Biochemist: The target is a BrxA/BrxB family bacilliredoxin from Flavobacteriales: MYPKDLYEPMKYDLVKHGFEDLKTSEEVEKFMSKEGLSILIVNSVCGCAAANARPAVKNSLNSVNRPKNLGTVFAGVDREAVDMARKYMLPFPASSPSIAIFKDGKLVHMIERHNIEGREMEDITSDIVSVYDKNSF

The starting minibinder, with 87 residues, is: DSRIIERVRIIIRLLEYLLEQADDEEVYRLLRRIIRILERFLDDGHMSRSEYRRLIRLFEELMGYGFDEEVQLMFDEFVRFFIREFQ

Computed backbone of the complex, before any changes:
């Protein structure tokens, strides 16, 4: 398991903006049972999580159509929660970092690591906001 | 610039963690060598071309030992980032 001083600031980066840090299978199931639009970020110690994924999801919260339900699981730290979250993301393979958007607990969009790494934060934000807009009726 | 410094600090903390757990003598040596190069980079603000090439070779050798998936992804991402920034 990664040292606590490495990953705690990375969790706080999202928690500070209203993301629920999901640590167990039960917590993930509760999150997925919520109605409406949800965003779930698979957080990571990876540099592209820090530079691209977390900033993009935070920036997306400026949208008027932002989801009510904000959640995160941490790859390599909270394995139970991550494994449960990925069941809701099938048939997409495991990917970290990754950004999943759900409507009433059903996956409507997935942004995998290969579409995060090397992309500008603003482009990732635009993709996310487009999904919010399409799913707000 | 500040993005490079931040990423180097993150990778050093991971390498230090792995160094504490290392029970293979060669893995231990690789981790120490990589950490020293990166710490000098943080101190000096630059890296010579020979140090750069050595760093990349050391990471490639280290990654050959088959760490868990999340660690392997982090090493691979860092190496690709560093190559882009120093090319």
């Amino acid at each position: 398991m990664y040292p606590k001083d490495l990953y705690e600031p990375m969790k706080y980066d999202l928690v500070k903006h209203g993301f629920e840090d999901l640590k167990t299978s039960e917590e993930v199931e509760k999150f997925m049972s919520k109605e409406g639009l949800s965003i779930l970020i698979v957080n990571s110690v990876c540099g592209c999580a820090a530079a691209n994924a977390r900033p993009a999801v935070k920036n997306s919260l400026n949208s008027v159509n932002r989801p009510k339900n904000l959640g995160t699981v941490f790859a390599g730290v909270d394995r139970e929660a991550v494994d449960m979250a990925r069941k809701y993301m099938l048939p997409f393979p495991a990917s970290s970092p990754s950004i999943a958007i759900f409507k009433d607990g059903k996956l409507v969009h997935m942004i995998e690591r290969h579409n995060i790494e090397g992309r500008e934060m603003e482009d990732i934000t635009s993709d996310i906001v487009s999904v919010y807009d399409k799913n707000s009726f | 610039d500040s993005r490079i410094i931040e990423r180097v600090r993150i990778i050093i903390r991971l390498l230090e963690y792995l160094l504490e757990q290392a029970d293979d003598e060669e893995v231990y040596r690789l981790l120490r060598r990589i950490i020293r190069i990166l710490e000098r980079f943080l101190d000096d603000g630059h890296m010579s071309r020979s140090e750069y090439r050595r760093l990349i070779r050391l990471f490639e050798e280290l990654m050959g030992y088959g760490f868990d998936e999340e660690v392997q992804l982090m090493f691979d991402e860092f190496v690709r980032f560093f190559i882009r920034e120093f090319q």

Where do they meet?

Structural biologist: Binder helices 1 and 4 cover the target's N-terminal stretch, Met1 to Met10, and its loop and helix from Ser44 to Asn52. Helix 4 also reaches the target's Ala75, Ser96, Arg113 and Glu117. All structures and outcomes here are computed, not measured. Each design is compared with the template, the best one so far.

Biochemist: Binder Tyr17, in helix 1, rests on the target's Met1 and Pro3 and hydrogen-bonds to the Met1 backbone. How does Tyr17→Asp affect recognition?

Structural biologist: Predicted recognition suffers badly, and no reliable pose emerges. A short carboxylate is probably a poor cover for these nonpolar residues.

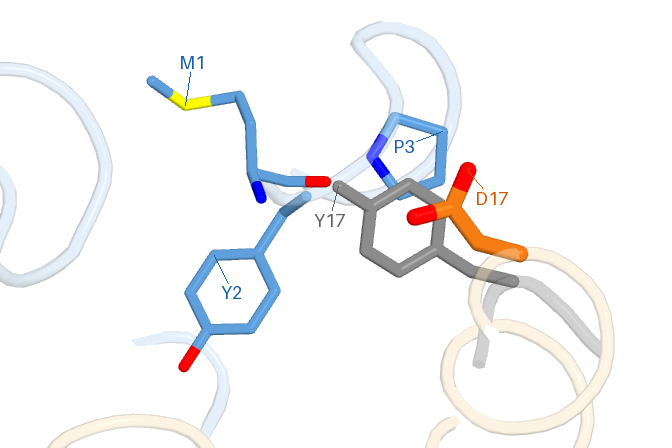
Tyr17→Asp by target Met1, Tyr2 and Pro3, with the old side chain gray, the new one orange and target residues blue. In every panel, a dashed line is a polar contact in that particular model; the text counts only contacts that most of the models share.

Biochemist: Binder Arg13, in helix 1, grazes the target's Asp5 and Leu6. Summarise the consequence of Arg13→Ile.

Structural biologist: Reduced predicted binding, with an uncertain pose. A positive charge near Asp5 may matter more than that light contact suggests.

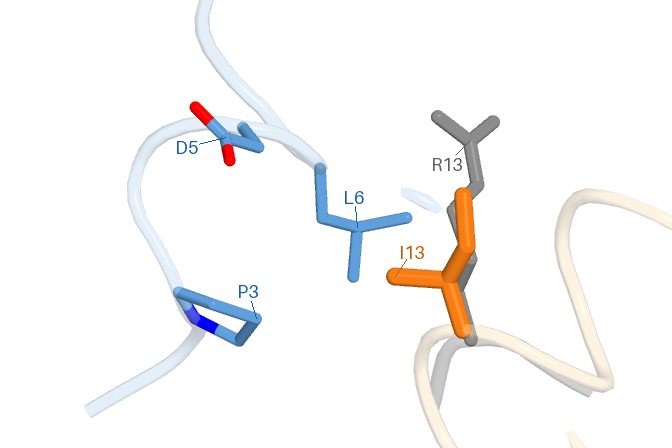
Arg13→Ile by target Pro3, Asp5 and Leu6.

Biochemist: Suppose we introduce Glu60→Arg, in binder helix 3, which has no lasting target contact there.

Structural biologist: Little change is expected. Arginine makes no contact either, though binder Asp76 gains a salt bridge to target Arg113. The template stays.

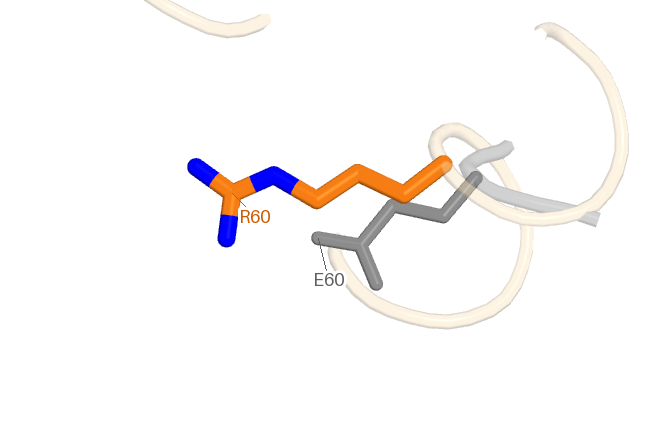
Glu60→Arg, with no target residue close enough to draw.

Biochemist: Binder Arg3, early in helix 1, also lacks a steady contact. Does Arg3→Lys gain affinity?

Structural biologist: No, predicted affinity is about the same. Lysine keeps the charge and likewise stays clear, so we retain arginine.

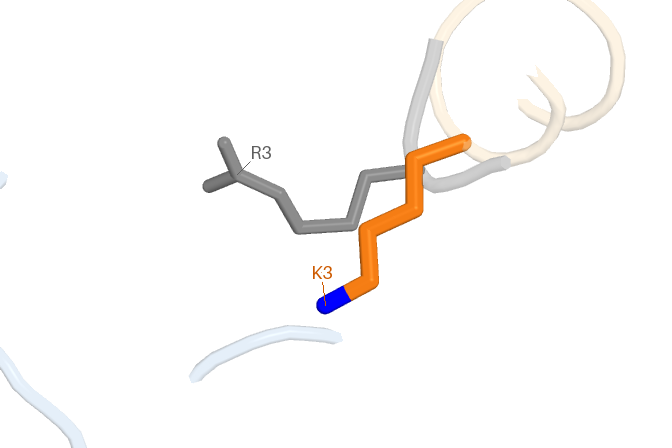
Arg3→Lys, with no target residue within drawing range.

Biochemist: Binder Leu18, in helix 1, doesn't engage the target. Does binding survive Leu18→Tyr intact?

Structural biologist: Yes, and it is predicted to improve, making this the template. Tyr18 takes over the Met1 backbone hydrogen bond from Tyr17. Binder Asp68 now touches Met1, and binder Glu70 pairs with target Arg86. The longer side chain may help hold the target's N-terminus.

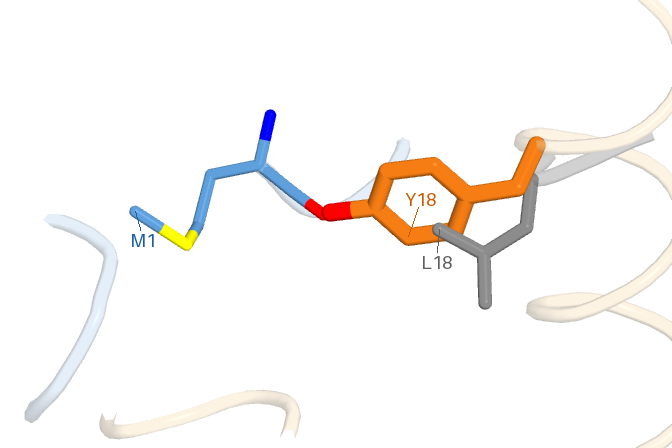
Leu18→Tyr beside target Met1.

Biochemist: Binder Tyr17 now lies against the target's Met1, Tyr2 and Pro3. Does Tyr17→Lys leave binding unchanged?

Structural biologist: No, predicted binding drops sharply, with no dependable pose. Both charges fare poorly here, which points to the missing ring.

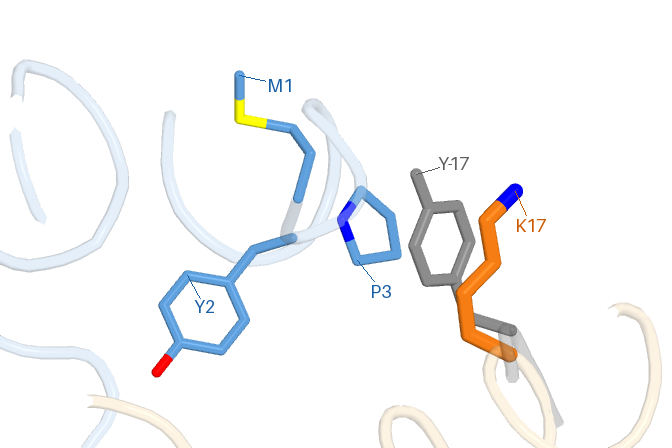
Tyr17→Lys by target Met1, Tyr2 and Pro3.

Biochemist: And how does Tyr17→Trp, against those same residues, affect recognition?

Structural biologist: Recognition improves in the prediction, and we carry it forward. Trp17 covers the same patch, plausibly better with its broader ring. Binder Arg13 settles against target Leu6, binder Glu77 meets target Glu117, and binder Asp68 trades Met1 for a hydrogen bond to Tyr2. Tyr18 loses its hydrogen bond, and binder Leu14 leaves Tyr2.

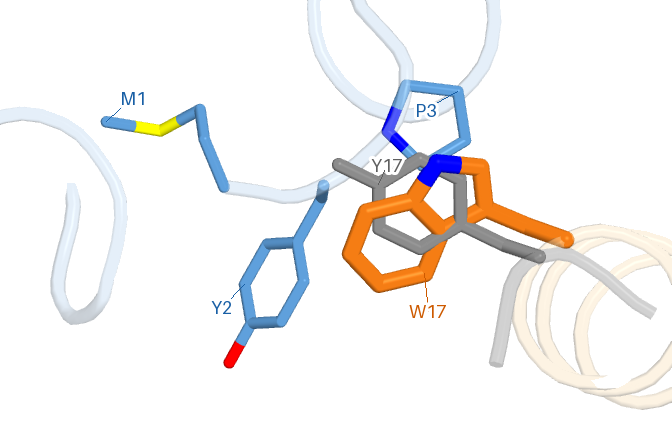
Tyr17→Trp by target Met1, Tyr2 and Pro3.

Biochemist: In binder helix 4, Met74 contacts the target's Val45 and Cys46, while Glu85 has no steady partner. Summarise Met74→Ala + Glu85→Arg.

Structural biologist: Enhanced predicted binding, so both enter the template. Ala74 keeps those contacts, Arg85 makes none, and binder Arg7 gains a hydrogen bond to target Asn52. Alanine may let the helix sit closer, but neither mutation can be credited alone.

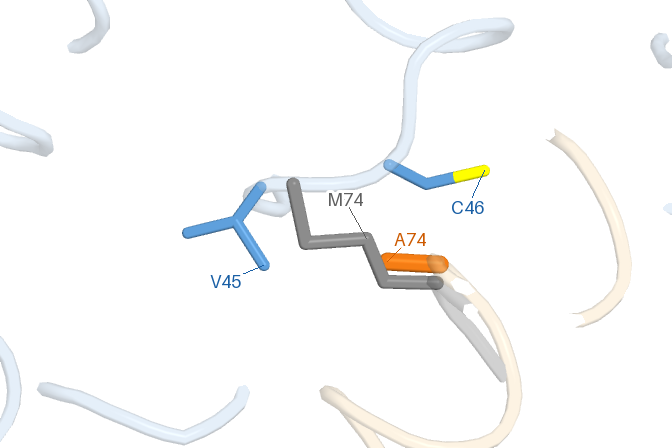
Met74→Ala by target Val45 and Cys46.

Biochemist: Binder Arg3 now brushes target Ala51. Suppose we introduce Arg3→Lys into this template.

Structural biologist: Probably little change in the modelled binding. Lysine loses that faint contact, which seems to count for little. Arginine stays.

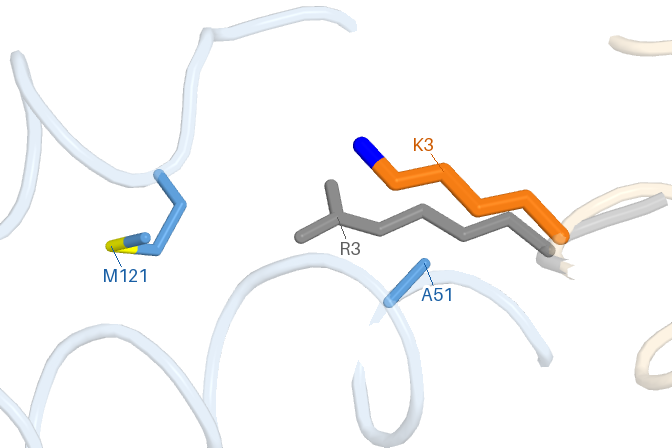
Arg3→Lys near target Ala51 and Met121.

Biochemist: Binder Glu6, in helix 1, only skims the target's Ala50 and Arg54. Does Glu6→Ile gain affinity?

Structural biologist: Yes, computed affinity improves, and this becomes the template. Ile6 nestles against Ala50, and binder Arg3 gains a salt bridge to target Glu120. A nonpolar side chain likely suits alanine's methyl group better than a carboxylate does.

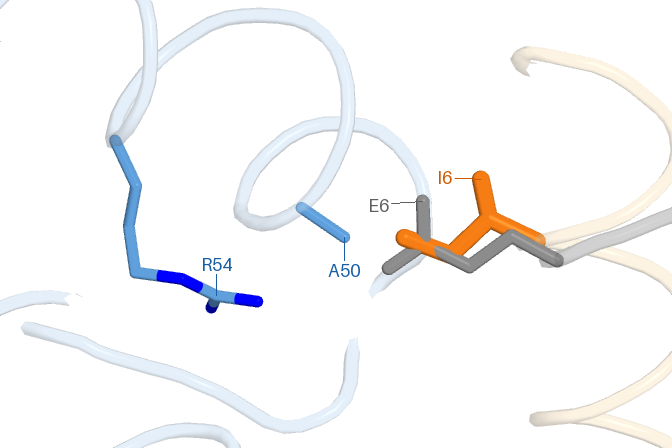
Glu6→Ile by target Ala50 and Arg54.

Biochemist: Binder Ile10, in helix 1, leans on target Met10. Asp68, in a binder loop, touches and hydrogen-bonds to target Tyr2. Does binding survive Ile10→Val + Asp68→Glu intact?

Structural biologist: No, it is predicted to weaken greatly. Glu68 keeps the Tyr2 interactions, but Val10 loses Met10 and merely grazes Val45, Gly47 and Ala50. Contacts shift elsewhere too, with binder Glu77 leaving Gly47. Valine may be too short, though the two mutations aren't separated.

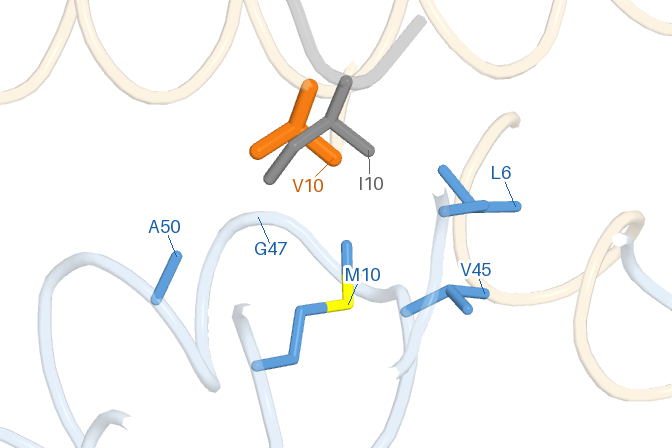
Ile10→Val among target Leu6, Met10, Val45, Gly47 and Ala50.

Biochemist: Does Ile10→Leu alone, at that Met10 contact, leave binding unchanged?

Structural biologist: No, predicted binding goes down. Leu10 reaches both Met10 and Val45, so the contacts don't explain it. Isoleucine's shape may simply fit better.

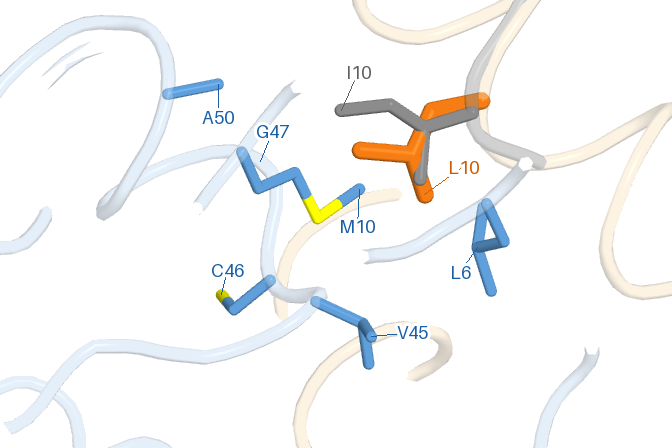
Ile10→Leu among target Leu6, Met10, Val45, Cys46, Gly47 and Ala50.

Biochemist: Binder Arg7, in helix 1, lies over target Gly47 and hydrogen-bonds to Asn52. How does Arg7→Tyr affect recognition?

Structural biologist: Modelled recognition suffers. Tyr7 stays on Gly47 but bonds to the Cys48 backbone instead. Binder Glu77 gains hydrogen bonds to the Gly47 and Cys48 backbone, yet binder Leu73 loses target Arg113 and Ala74 loses Val45. The rigid ring may unsettle helix 4.

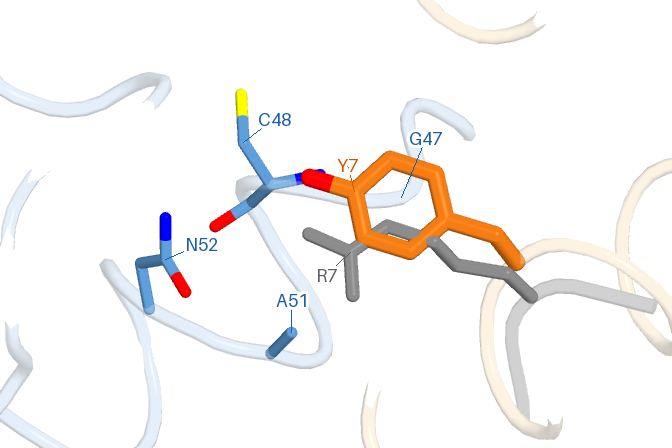
Arg7→Tyr by target Gly47, Cys48, Ala51 and Asn52.

Biochemist: Binder Glu77, in helix 4, lies along the target's Cys46, Gly47 and Cys48, and against the like-charged Glu117. With Arg7 still on Gly47 and Asn52, summarise Arg7→Gln + Glu77→Asp.

Structural biologist: Greatly reduced predicted binding. Gln7 touches Gly47 and Ala51 but misses Asn52. Asp77 hydrogen-bonds to the Cys48 backbone, loses Gly47 and remains near Glu117's charge. Binder Leu14, Asp68 and Ala74 also lose contacts. Both replacements may lack reach, and either could be responsible.

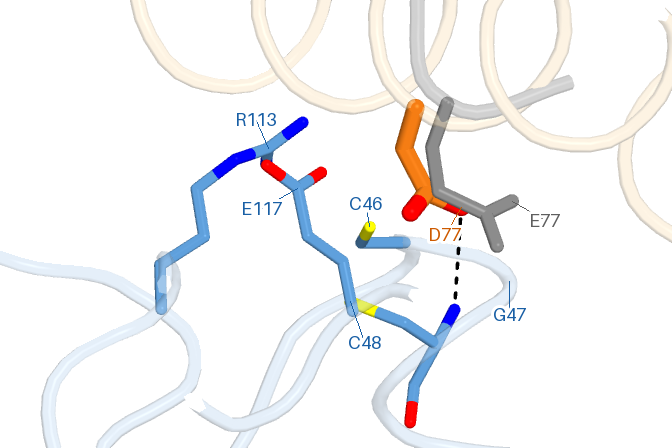
Glu77→Asp by target Cys46, Gly47, Cys48, Arg113 and Glu117.

Biochemist: Suppose we introduce Ile6→Val, where the binder sits against target Ala50.

Structural biologist: Little change is predicted. Val6 only brushes Ala50 and Ala51, so being nonpolar may matter more here than size. The template keeps isoleucine.

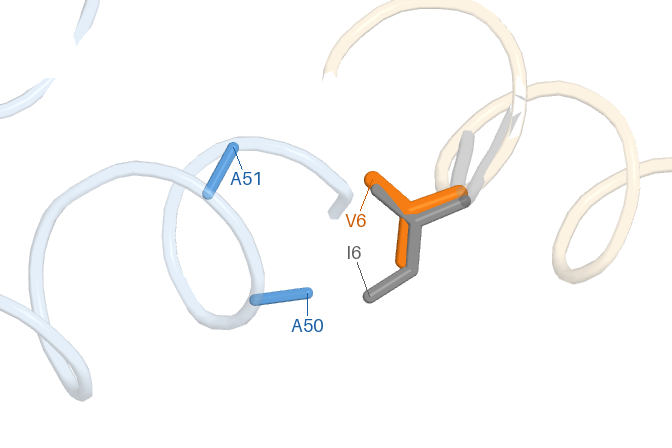
Ile6→Val by target Ala50 and Ala51.

Biochemist: Back to binder Glu77, between the target's Cys46 to Cys48 stretch and Glu117. Does Glu77→His gain affinity?

Structural biologist: No, it cuts predicted affinity sharply. His77 keeps those neighbours and hydrogen-bonds to Glu117 and the Cys48 backbone, while Ala74 loses Val45. The contacts hardly explain such a drop. Perhaps a carboxylate suits the start of the target's helix, where backbone NH groups tend to be exposed.

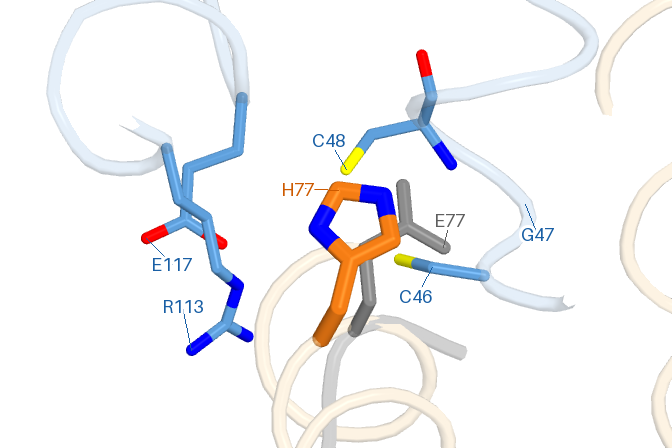
Glu77→His by target Cys46, Gly47, Cys48, Arg113 and Glu117.

Biochemist: Binder Trp17 covers the target's Met1 to Pro3, and Glu77 lines its cysteines. Does binding survive Trp17→Asp + Glu77→Asp intact?

Structural biologist: No, it weakens severely in the prediction, leaving no trustworthy pose. Asp17 alone did the same earlier, so losing the ring could suffice. The share due to Asp77 is unknown.

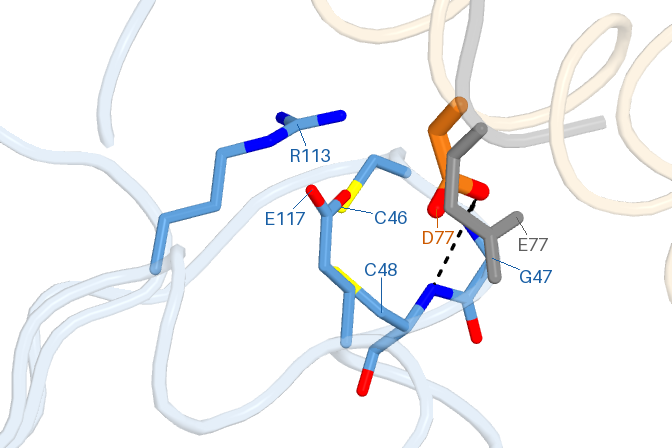
Glu77→Asp, from the double mutant, by target Cys46, Gly47, Cys48, Arg113 and Glu117.

Biochemist: Binder Ala74 sits against the target's Val45 and Cys46. Does Ala74→Leu leave binding unchanged?

Structural biologist: No, predicted binding falls steeply. Leu74 touches the same residues, but Arg7 loses Asn52, and Asp68 abandons Tyr2 for target Arg79. The bulk probably shifts the binder, consistent with the earlier gain when methionine gave way to alanine.

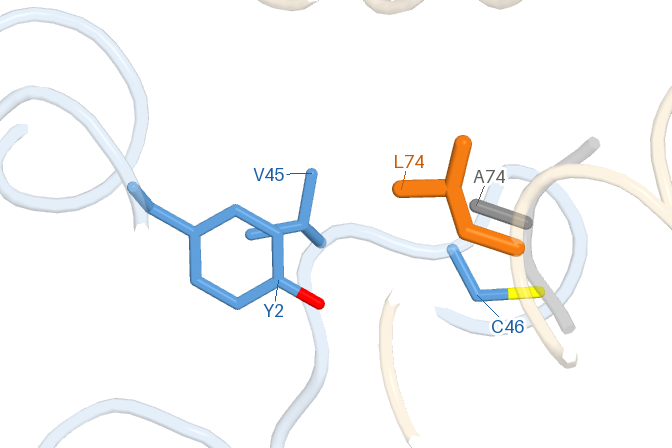
Ala74→Leu by target Tyr2, Val45 and Cys46.

Biochemist: Which design comes out best overall?

Structural biologist: The one carrying Glu6→Ile + Tyr17→Trp + Leu18→Tyr + Met74→Ala + Glu85→Arg. It is predicted to bind far better than the start, with a confidently modelled interface: DSRIIIRVRIIIRLLEWYLEQADDEEVYRLLRRIIRILERFLDDGHMSRSEYRRLIRLFEELMGYGFDEEVQLAFDEFVRFFIRRFQ

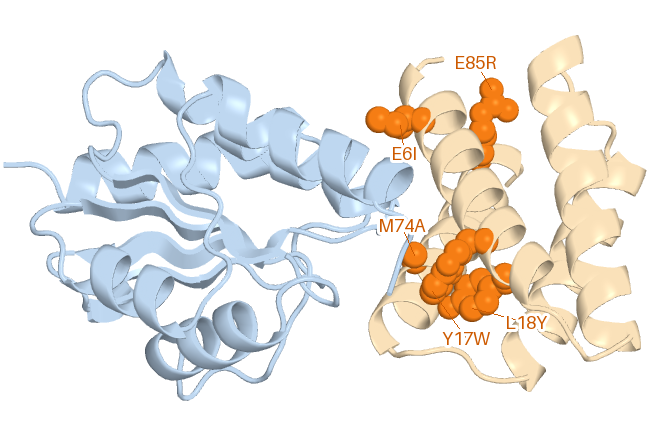
The final complex, target pale blue and binder pale orange, with side chains that differ from the start as orange spheres.

Biochemist: So what does this target want from a binder?

Structural biologist: On helix 1, the predictions favor an aromatic at 17, preferably tryptophan, over the target's Met1 to Pro3. They also favor isoleucine at 10 against Met10, isoleucine or valine at 6 by Ala50, and arginines at 7 and 13, reaching Asn52 and Asp5. Tyr18 helps on introduction, though its direct contact doesn't persist.

On helix 4, they favor a small residue at 74 against Val45 and Cys46, and glutamate at 77 along Cys46 to Cys48, despite nearby Glu117. Binder Asp68, Glu70, Leu73 and Arg80 add support at target Tyr2, Ser96, Arg113 and Glu117 respectively, though none is varied alone.

The predictions argue against a charge at 17, isoleucine at 13, leucine at 10, tyrosine at 7, bulk at 74 and histidine at 77. Shorter side chains at 7, 10 and 77 are suspect too, but appear only in double mutants.